# Side-chain substitutions in a minibinder against a DUF402 protein

A tyrosine, carried on a loop just ahead of a serine and two aspartates, marked the site studied on a DUF402 domain-containing protein from Streptomycetaceae. A 74-residue minibinder was modelled against this loop and the neighbouring strands and helix.

Target sequence: MTTTSLALKPDTAAPPAQQPLPEGAASLGRTWRISTNGGITLTGYLPPWADEDPSESDVPLEELSVKLVDLAHWRPFDGQMMRIHNPAHADGADLVAEASLFDGHVTCHPYSDDPQERTPYADVRVVDDLWLNHLTPEDLTRLTAQLRAQADHIENDVTPLLEAARGDWTARQSGRTDVVVYEPAGASIASAPIGAVRC

Starting binder: GGKTKYIRISLSLSEEEIRRRVERFRRRYGHVAVIPAEDENGEPILVAAAAPPSNRERSPVREAFDRRNGYPVR

Predicted complex (target, then binder):
């Protein structure tokens, strides 16, 4: 029986479902190595999906436990960049800044004392510092269903409501014959020939 | 504790002896990681290292997400 019969290891990390691109190295599984200042070199499995190699040299033996608990395999994924109005930006100069929505990473901590942290999970950033942590595949399925439902609601209900509201407002404005339009210093978009939405 | 405790375990020992040493170490220190390693001569060994409990927290946003979707709040 191999070292896995020692059974106090949190899990076996080699799911066969990993898809190798570089077949030689990826199909054999890559390894990471941590050399210590006490002559010991630790080795472990580096999953093909992981985006970073956690290998390190000259690690003090006294720090080894913390290094192991903090050791992570992770792979980031991109989100959507949007300009977000954030009133908490109190400097007032620019309340609108770019923020990434729904980016995140797939991660695991193979030596954590929490078995749920040892199994790969996703963290998804809603925006800024607001995160959905520890998402399973089922959680991601539910998240995407909720996002799709909200997108459908905006498209099917909110957009027509807004179009109708704008139409109503325009009709009310064109019925006001005794209103004198006072034009602010040329910068008024209402009186400028901007009617950019004419198409 | 807050400091690393570890032992080296020879692979020349029987599987039963290895398991007993790891279990004794785990009883004293709690969570123990057992990791393949190499000694100074490149010879294969095992290292059992006691690790502190993880302190990674769940966020309030995730708790609200779980509640909305019927998951138990953890």
């Amino acid at each position: 029986m191999t070292t896995t019969s020692l059974a106090l290891k949190p899990d076996t990390a080699a799911p066969p479902a990993q898809q190798p691109l570089p077949e030689g190295a990826a199909s054999l599984g890559r390894t990471w190595r941590i050399s210590t200042n006490g002559g010991i070199t630790l080795t472990g499995y580096l999953p093909p999906w992981a985006d970073e190699d956690p290998s390190e040299s000259d690690v003090p033996l006294e720090e080894l436990s913390v290094k192991l608990v903090d050791l992570a395999h992770w792979r980031p994924f991109d989100g959507q960049m949007m300009r977000i109005h954030n009133p908490a930006h109190a400097d007032g100069a620019d309340l609108v800044a770019e923020a990434s929505l729904f980016d995140g990473h797939v991660t695991c901590h193979p030596y954590s004392d929490d078995p749920q942290e040892r199994t790969p999970y996703a963290d998804v950033r809603v925006v800024d510092d607001l995160w959905l942590n520890h998402l399973t595949p089922e959680d991601l399925t539910r998240l995407t269903a909720q996002l799709r439902a909200q997108a459908d609601h905006i498209e099917n209900d909110v957009t027509p409501l807004l179009e109708a509201a704008r139409g109503d407002w325009t009709a009310r404005q064109s019925g006001r014959t005794d209103v004198v339009v006072y034009e602010p210093a040329g910068a008024s978009i209402a009186s400028a020939p901007i009617g950019a939405v004419r198409c | 504790g807050g400091k690393t405790k570890y032992i080296r375990i020879s692979l020349s020992l029987s599987e039963e002896e290895i398991r007993r040493r790891v279990e004794r170490f785990r009883r004293r220190y709690g969570h123990v990681a057992v990791i393949p390693a190499e000694d100074e001569n490149g010879e294969p060994i095992l290292v059992a290292a006691a690790a502190p409990p993880s302190n990674r927290e769940r966020s309030p946003v995730r708790e609200a997400f779980d509640r909305r979707n019927g998951y138990p709040v953890r």

All structures and effects on binding described here were computed rather than measured. Each mutant was built from and compared with the current lead, initially the starting binder. Numbered residues belong to the binder unless assigned to the target.

## Glutamine in place of Glu15 and lysine in place of Tyr71

Glu15, in the first helix, had no stable partner, while loop residue Tyr71 hydrogen-bonded to target Asp139 and Arg142. Predicted binding was essentially unchanged, and the lead was kept. The binder shifted and Lys71 formed a salt bridge with target Asp123, perhaps offsetting contacts lost elsewhere.

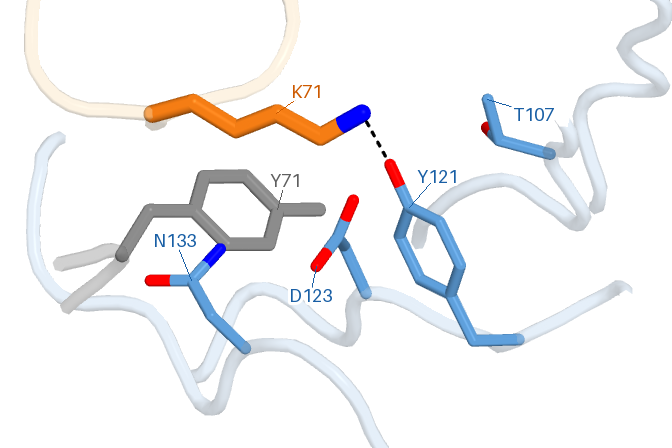
Lysine (orange) in place of Tyr71 (gray, overlaid on the new pose), with target Tyr121 and Asp123 in blue. Throughout, dashed lines are the polar contacts of just the one model drawn; the discussion ignores those that don't recur across predictions.

## Tryptophan in place of Val22 and histidine in place of Ser54

Val22, in the first helix, touched target Leu8, and loop residue Ser54 hydrogen-bonded to target Asp113 and Glu117. This mutant was predicted to bind worse. It could not be placed reliably, leaving the cause unresolved.

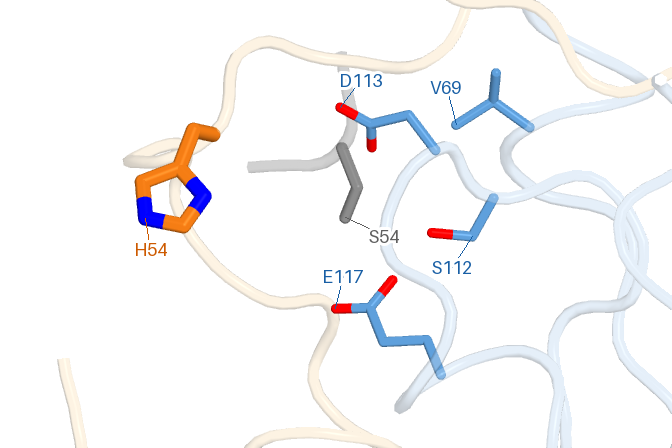
Histidine in place of Ser54, overlaid on the earlier pose beside target Asp113 and Glu117.

## Glutamine in place of Arg62

From the second helix, Arg62 paired with target Asp139 and lay against target Leu132 and Leu135. The substitution made little difference to predicted binding and was not retained. Gln62 met target Trp131 in a shifted pose, suggesting that this helix had alternative resting places.

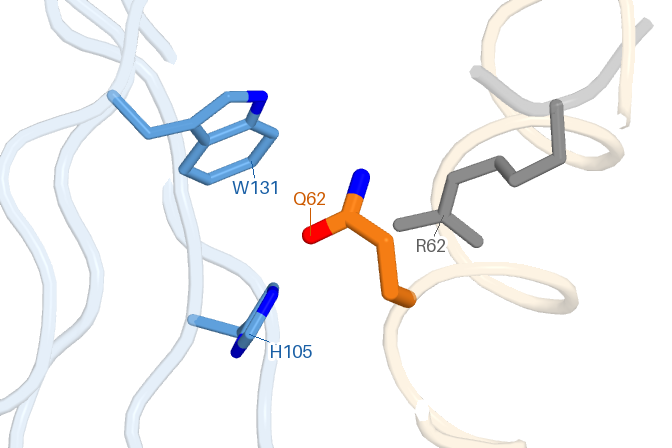
Glutamine in place of Arg62 near target His105 and Trp131, with the old binder overlaid on the new pose.

## Arginine in place of Ser54

Ser54 hydrogen-bonded to target Glu117 and, through its backbone, to target Asp113. With arginine the modelled interaction became much stronger, and this mutant became the current lead.

Arg54 kept the backbone bond, formed a salt bridge with target Glu117 and lay against target Val69, Asp70 and His109. Its long, positive side chain probably suited this acidic patch by supplying both packing and complementary charge. The binder also shifted, with Arg56 gaining a salt bridge to target Asp113.

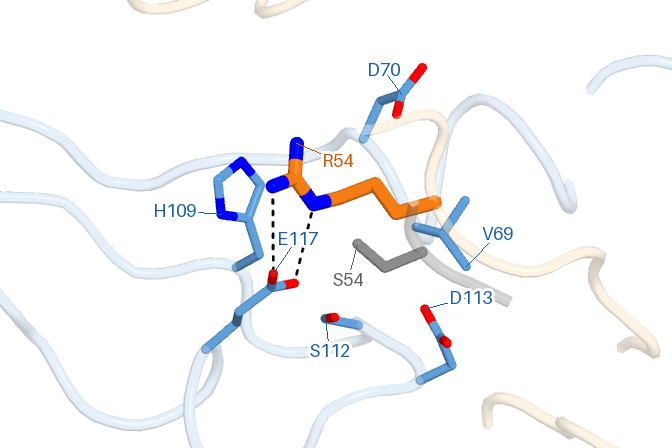
Arginine in place of Ser54 among target Val69, Asp70, His109, Asp113 and Glu117.

## Arginine in place of Glu38

Glu38, on the second strand, made a salt bridge with target Arg33 and paired backbone to backbone with target Thr41. Reversing its charge weakened predicted binding. The backbone bond survived but the salt bridge did not, and the new arginine was probably repelled by the target's own.

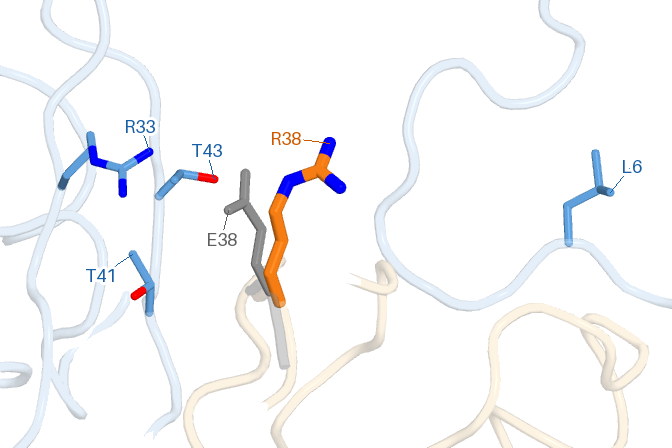
Arginine in place of Glu38 near target Arg33 and Thr41.

## Serine in place of Thr4 and histidine in place of Arg56

Of these loop residues, Thr4 only grazed target Ser65, whereas Arg56 formed salt bridges with target Asp113 and Glu117. Predicted binding was far weaker. Ser4 had no lasting partner, and His56 offered only a hydrogen bond to target Glu117. Lost charge pairing was the likelier cause, although neither substitution was tested alone.

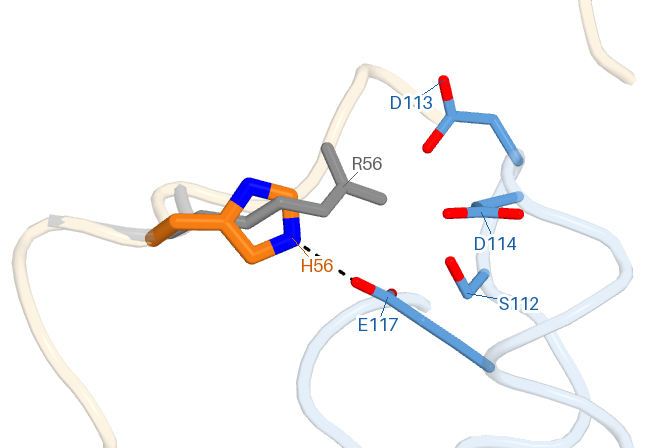
Histidine in place of Arg56 beside target Ser112, Asp113 and Glu117.

## Tyrosine in place of Asp39 and asparagine in place of Arg54

Asp39, on the second strand, brushed target Gly39 and Ile40, while Arg54 paired with target Glu117. The modelled interaction became much weaker, and no dependable arrangement emerged. Short, neutral asparagine presumably surrendered the advantages of arginine, but the bulky tyrosine may also have contributed.

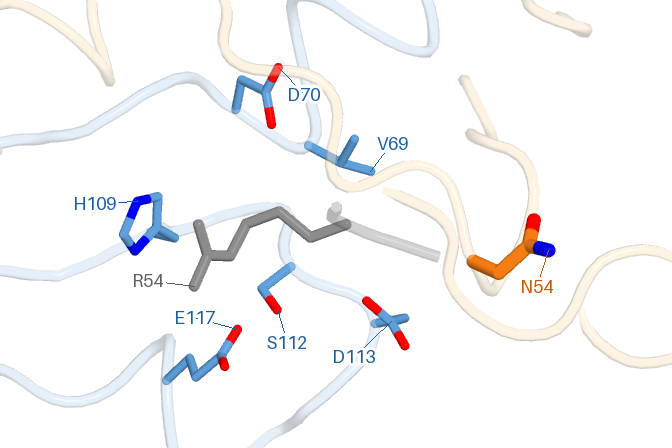
Asparagine in place of Arg54, overlaid on the earlier pose near target Val69, His109 and Glu117.

## Threonine in place of Ala37 and leucine in place of Phe65

Ala37, on the second strand, rested on target Leu42. Phe65, in the second helix, covered a broad target surface including Trp74, Pro76, His105 and Trp131. The mutant was predicted to bind far worse, and its placement was uncertain. Either crowding at the paired strand or loss of the aromatic ring could have been responsible.

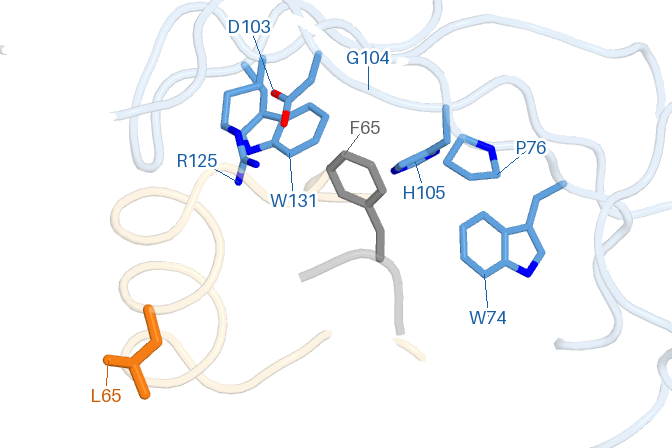
Leucine in place of Phe65, overlaid on the earlier pose near target Trp74, His105 and Trp131.

## Leucine in place of Arg8 and glutamine in place of Ala49

Arg8, on the first strand, touched target Ile40 and hydrogen-bonded to the backbone of target Gly38. Ala49, on the third, just reached target Leu68. Predicted binding fell sharply. Leu8 kept only the packing, Gln49 hydrogen-bonded to target Leu61 and Ser65, and His31 lost contacts with the target's Tyr111 loop. Accommodating the long glutamine may have cost more than its new bonds returned.

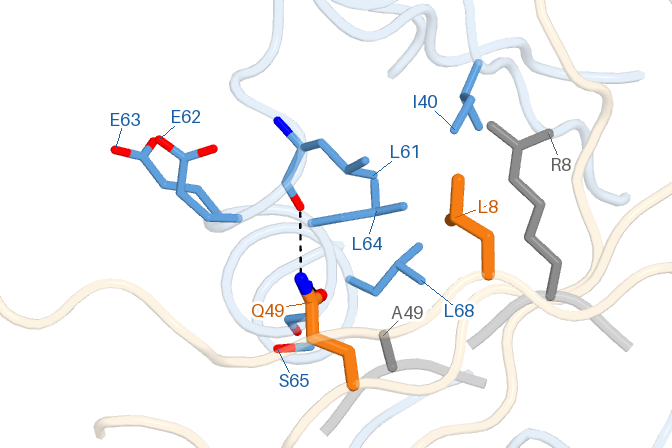
Glutamine in place of Ala49 and leucine in place of Arg8, with target Ile40, Leu61, Ser65 and Leu68.

## Proline in place of Asp66 and methionine in place of Arg74

Asp66, in the second helix, formed a salt bridge with target Arg125, and terminal Arg74 skimmed target Asp129. A much weaker modelled interaction resulted. Neither new residue held a contact, and the binder shifted, separating Val61 from target Trp74. Proline, which lacks a backbone amide hydrogen, plausibly disturbed the helix.

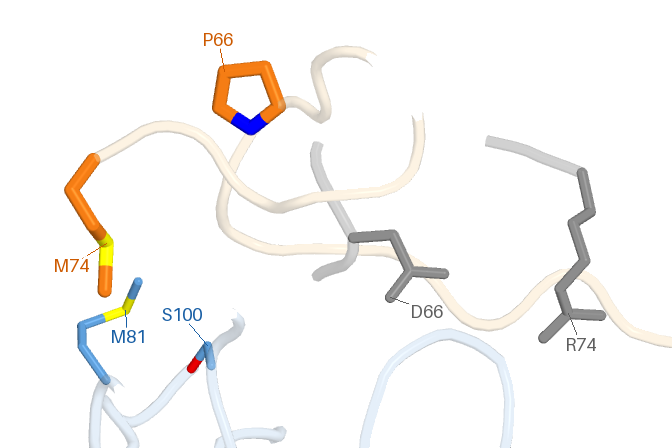
Proline in place of Asp66 and methionine in place of Arg74, with target Met81 and Ser100 and the old binder overlaid on the new pose.

## Threonine in place of Leu11 and asparagine in place of Ala37

Loop residue Leu11 made no persistent target contact, whereas Ala37 sat against target Leu42. Predicted binding was far weaker, with no trustworthy pose. This second setback involving a larger residue at position 37 suggested limited room, although losing Leu11 could have affected the binder's own fold.

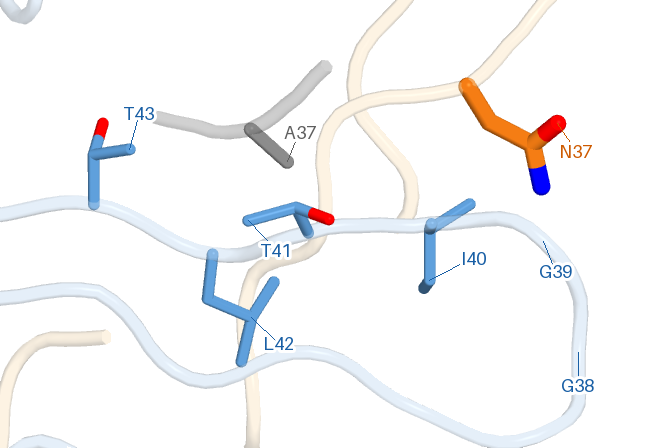
Asparagine in place of Ala37, overlaid on the earlier pose beside target Thr41, Leu42 and Thr43.

## Valine in place of Ala49 and arginine in place of Tyr71

Ala49 scarcely reached target Leu68, and Tyr71 now lay against target Arg125 and Asp128. The mutant was predicted to bind better, and both substitutions passed into the current lead.

Val49 packed against target Ser65 and Leu68, while Tyr6 and Val47 gained contact with target Ile40. Arg71 found no stable partner. The gain therefore seemed to come from a compact hydrophobic side chain filling space beside the target helix, though valine was not tested alone.

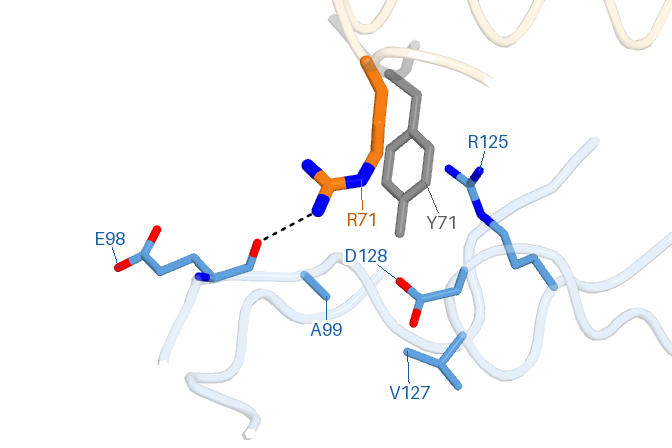
Arginine in place of Tyr71, with target Arg125 and Asp128.

## Lysine in place of both Arg56 and Arg74

Arg56 engaged target Ser112, Asp113 and Glu117, while Arg74 had no regular partner. Predicted binding held level, and the lead stood. Lys74 remained free, but Lys56 formed salt bridges with target Asp114 and Glu117. Taken with the histidine mutant, this suggested that position 56 needed positive charge more than a particular shape.

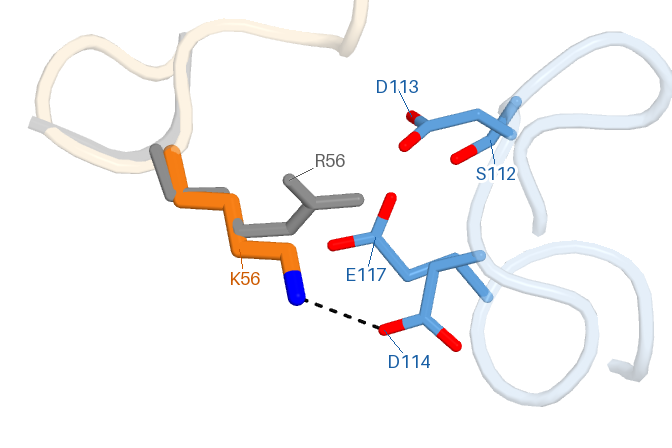
Lysine in place of Arg56 beside target Asp113, Asp114 and Glu117.

## Glutamate in place of Arg8 and tyrosine in place of Arg71

Arg8 contacted target Gly38 and Ile40, and Arg71 was unengaged. The modelled interaction was about as strong as before, and neither substitution was kept. Glu8 only grazed target Ile40, while Tyr71 returned to target Arg125. Unless their effects cancelled, both positions were tolerant, which pointed to position 49 in the earlier glutamine and valine mutants.

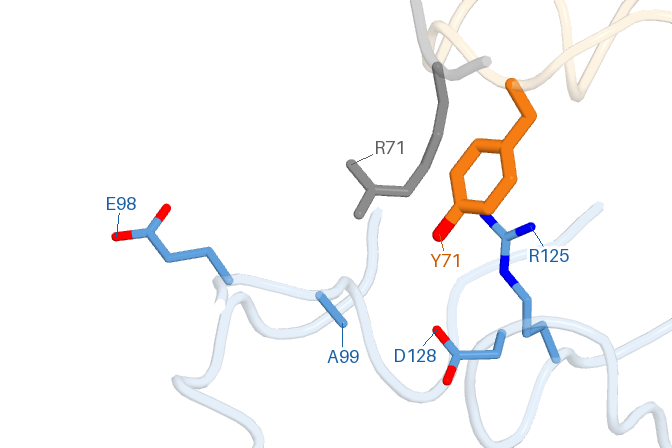
Tyrosine in place of Arg71 near target Arg125 and Asp128.

## Alanine in place of Arg26 and arginine in place of Ala51

Arg26, in the first helix, lacked a steady target partner, and loop residue Ala51 rested on target Ser65. Together the substitutions greatly weakened predicted binding. No reliable pose was available to explain this, though arginine may have been too large to fit against the target helix.

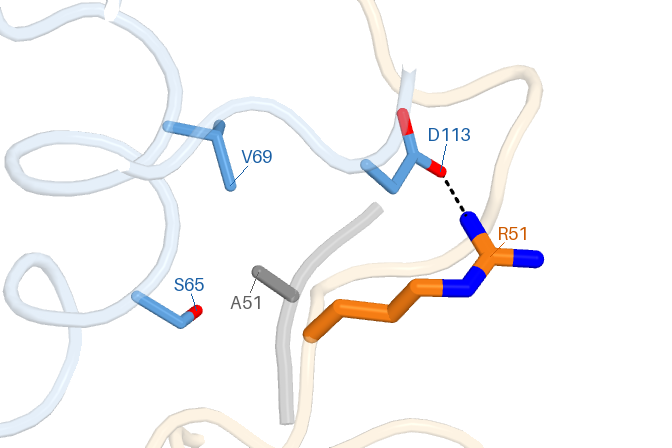
Arginine in place of Ala51, with target Ser65, Val69 and Asp113.

## Glutamine in place of Arg19 and leucine in place of Phe65

Arg19, in the first helix, touched target Leu8, while Phe65 spanned target Trp74 and Trp131. There was no appreciable change in predicted binding, and the lead was retained. Gln19 lost its contact, Val34 met target Leu8, and Leu65 still touched target Trp74 and Gly104. A smaller hydrophobic residue apparently sufficed here, making Thr37 the likelier liability in the earlier Leu65 mutant.

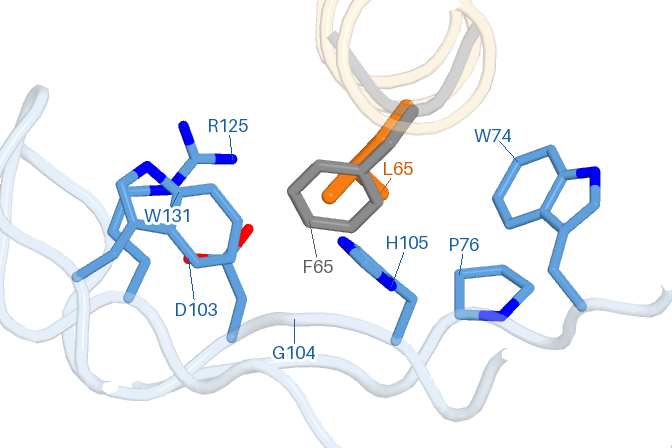
Leucine in place of Phe65 near target Trp74, Gly104 and Trp131.

## Isoleucine in place of Pro52 and leucine in place of Ala64

Loop residue Pro52 lay on target Ser65, and Ala64, in the second helix, on target Trp74. The mutant was predicted to bind much worse. In a shifted pose, Ile52 met target Val66, Leu64 had no lasting contact, and Arg56 lost its bond to target Ser112. A loosened loop or added bulk on the helix could each have displaced the binder.

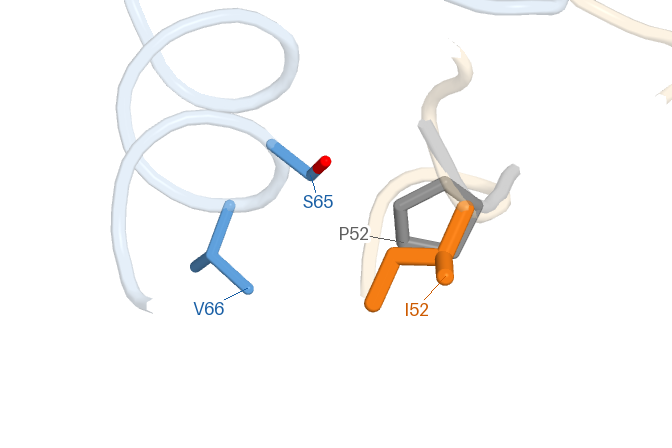
Isoleucine in place of Pro52 beside target Ser65 and Val66.

## Leucine in place of Asp66

Asp66 paired with target Arg125. Predicted binding stayed about the same, and leucine was not adopted. Leu66 barely reached that arginine, so the salt bridge appeared dispensable. The earlier proline mutant had therefore more probably suffered from helix distortion than from lost charge.

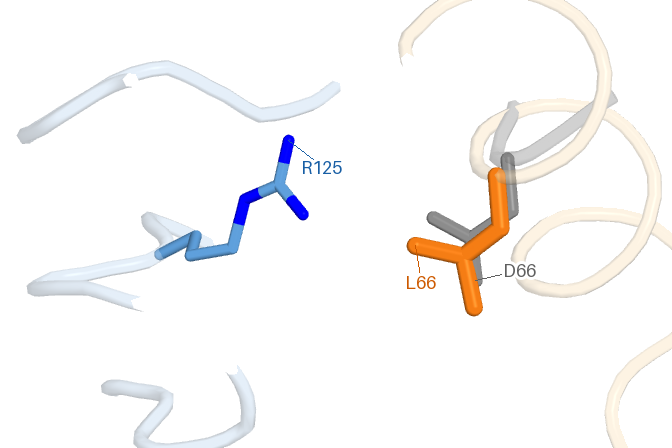
Leucine in place of Asp66 beside target Arg125.

## The resulting design and the target's preferences

The best design carried arginine in place of Ser54, valine in place of Ala49 and arginine in place of Tyr71. Its interface was modelled with confidence, and it was predicted to bind far better than the starting binder.

Final binder: GGKTKYIRISLSLSEEEIRRRVERFRRRYGHVAVIPAEDENGEPILVAVAAPPRNRERSPVREAFDRRNGRPVR

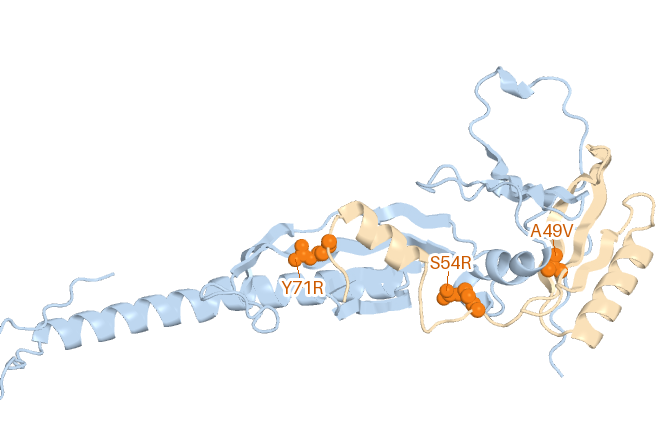
The final complex, with the target pale blue, the binder pale orange and side chains differing from the start as orange spheres.

The predictions favored long, positive side chains facing the target's acidic patch around Asp113 and Glu117: arginine at binder position 54, and arginine or lysine at 56. Along the paired strand, they favored alanine at 37 against target Leu42 and glutamate at 38 opposite target Arg33. Beside the target helix, compact, hydrophobic valine appeared best at 49, with Ala51 and Pro52 left intact. Position 65 accepted phenylalanine or leucine against target Trp74. His31, Ala33 and Ile35 engaged target Tyr111 but were never varied, while positions 8, 71 and 74 seemed permissive.

The predictions argued against positive charge at 38 and, less certainly because the substitutions came in pairs, against larger residues at 37, 51 or 64, glutamine at 49, neutral residues at 54 or 56, and proline at 66.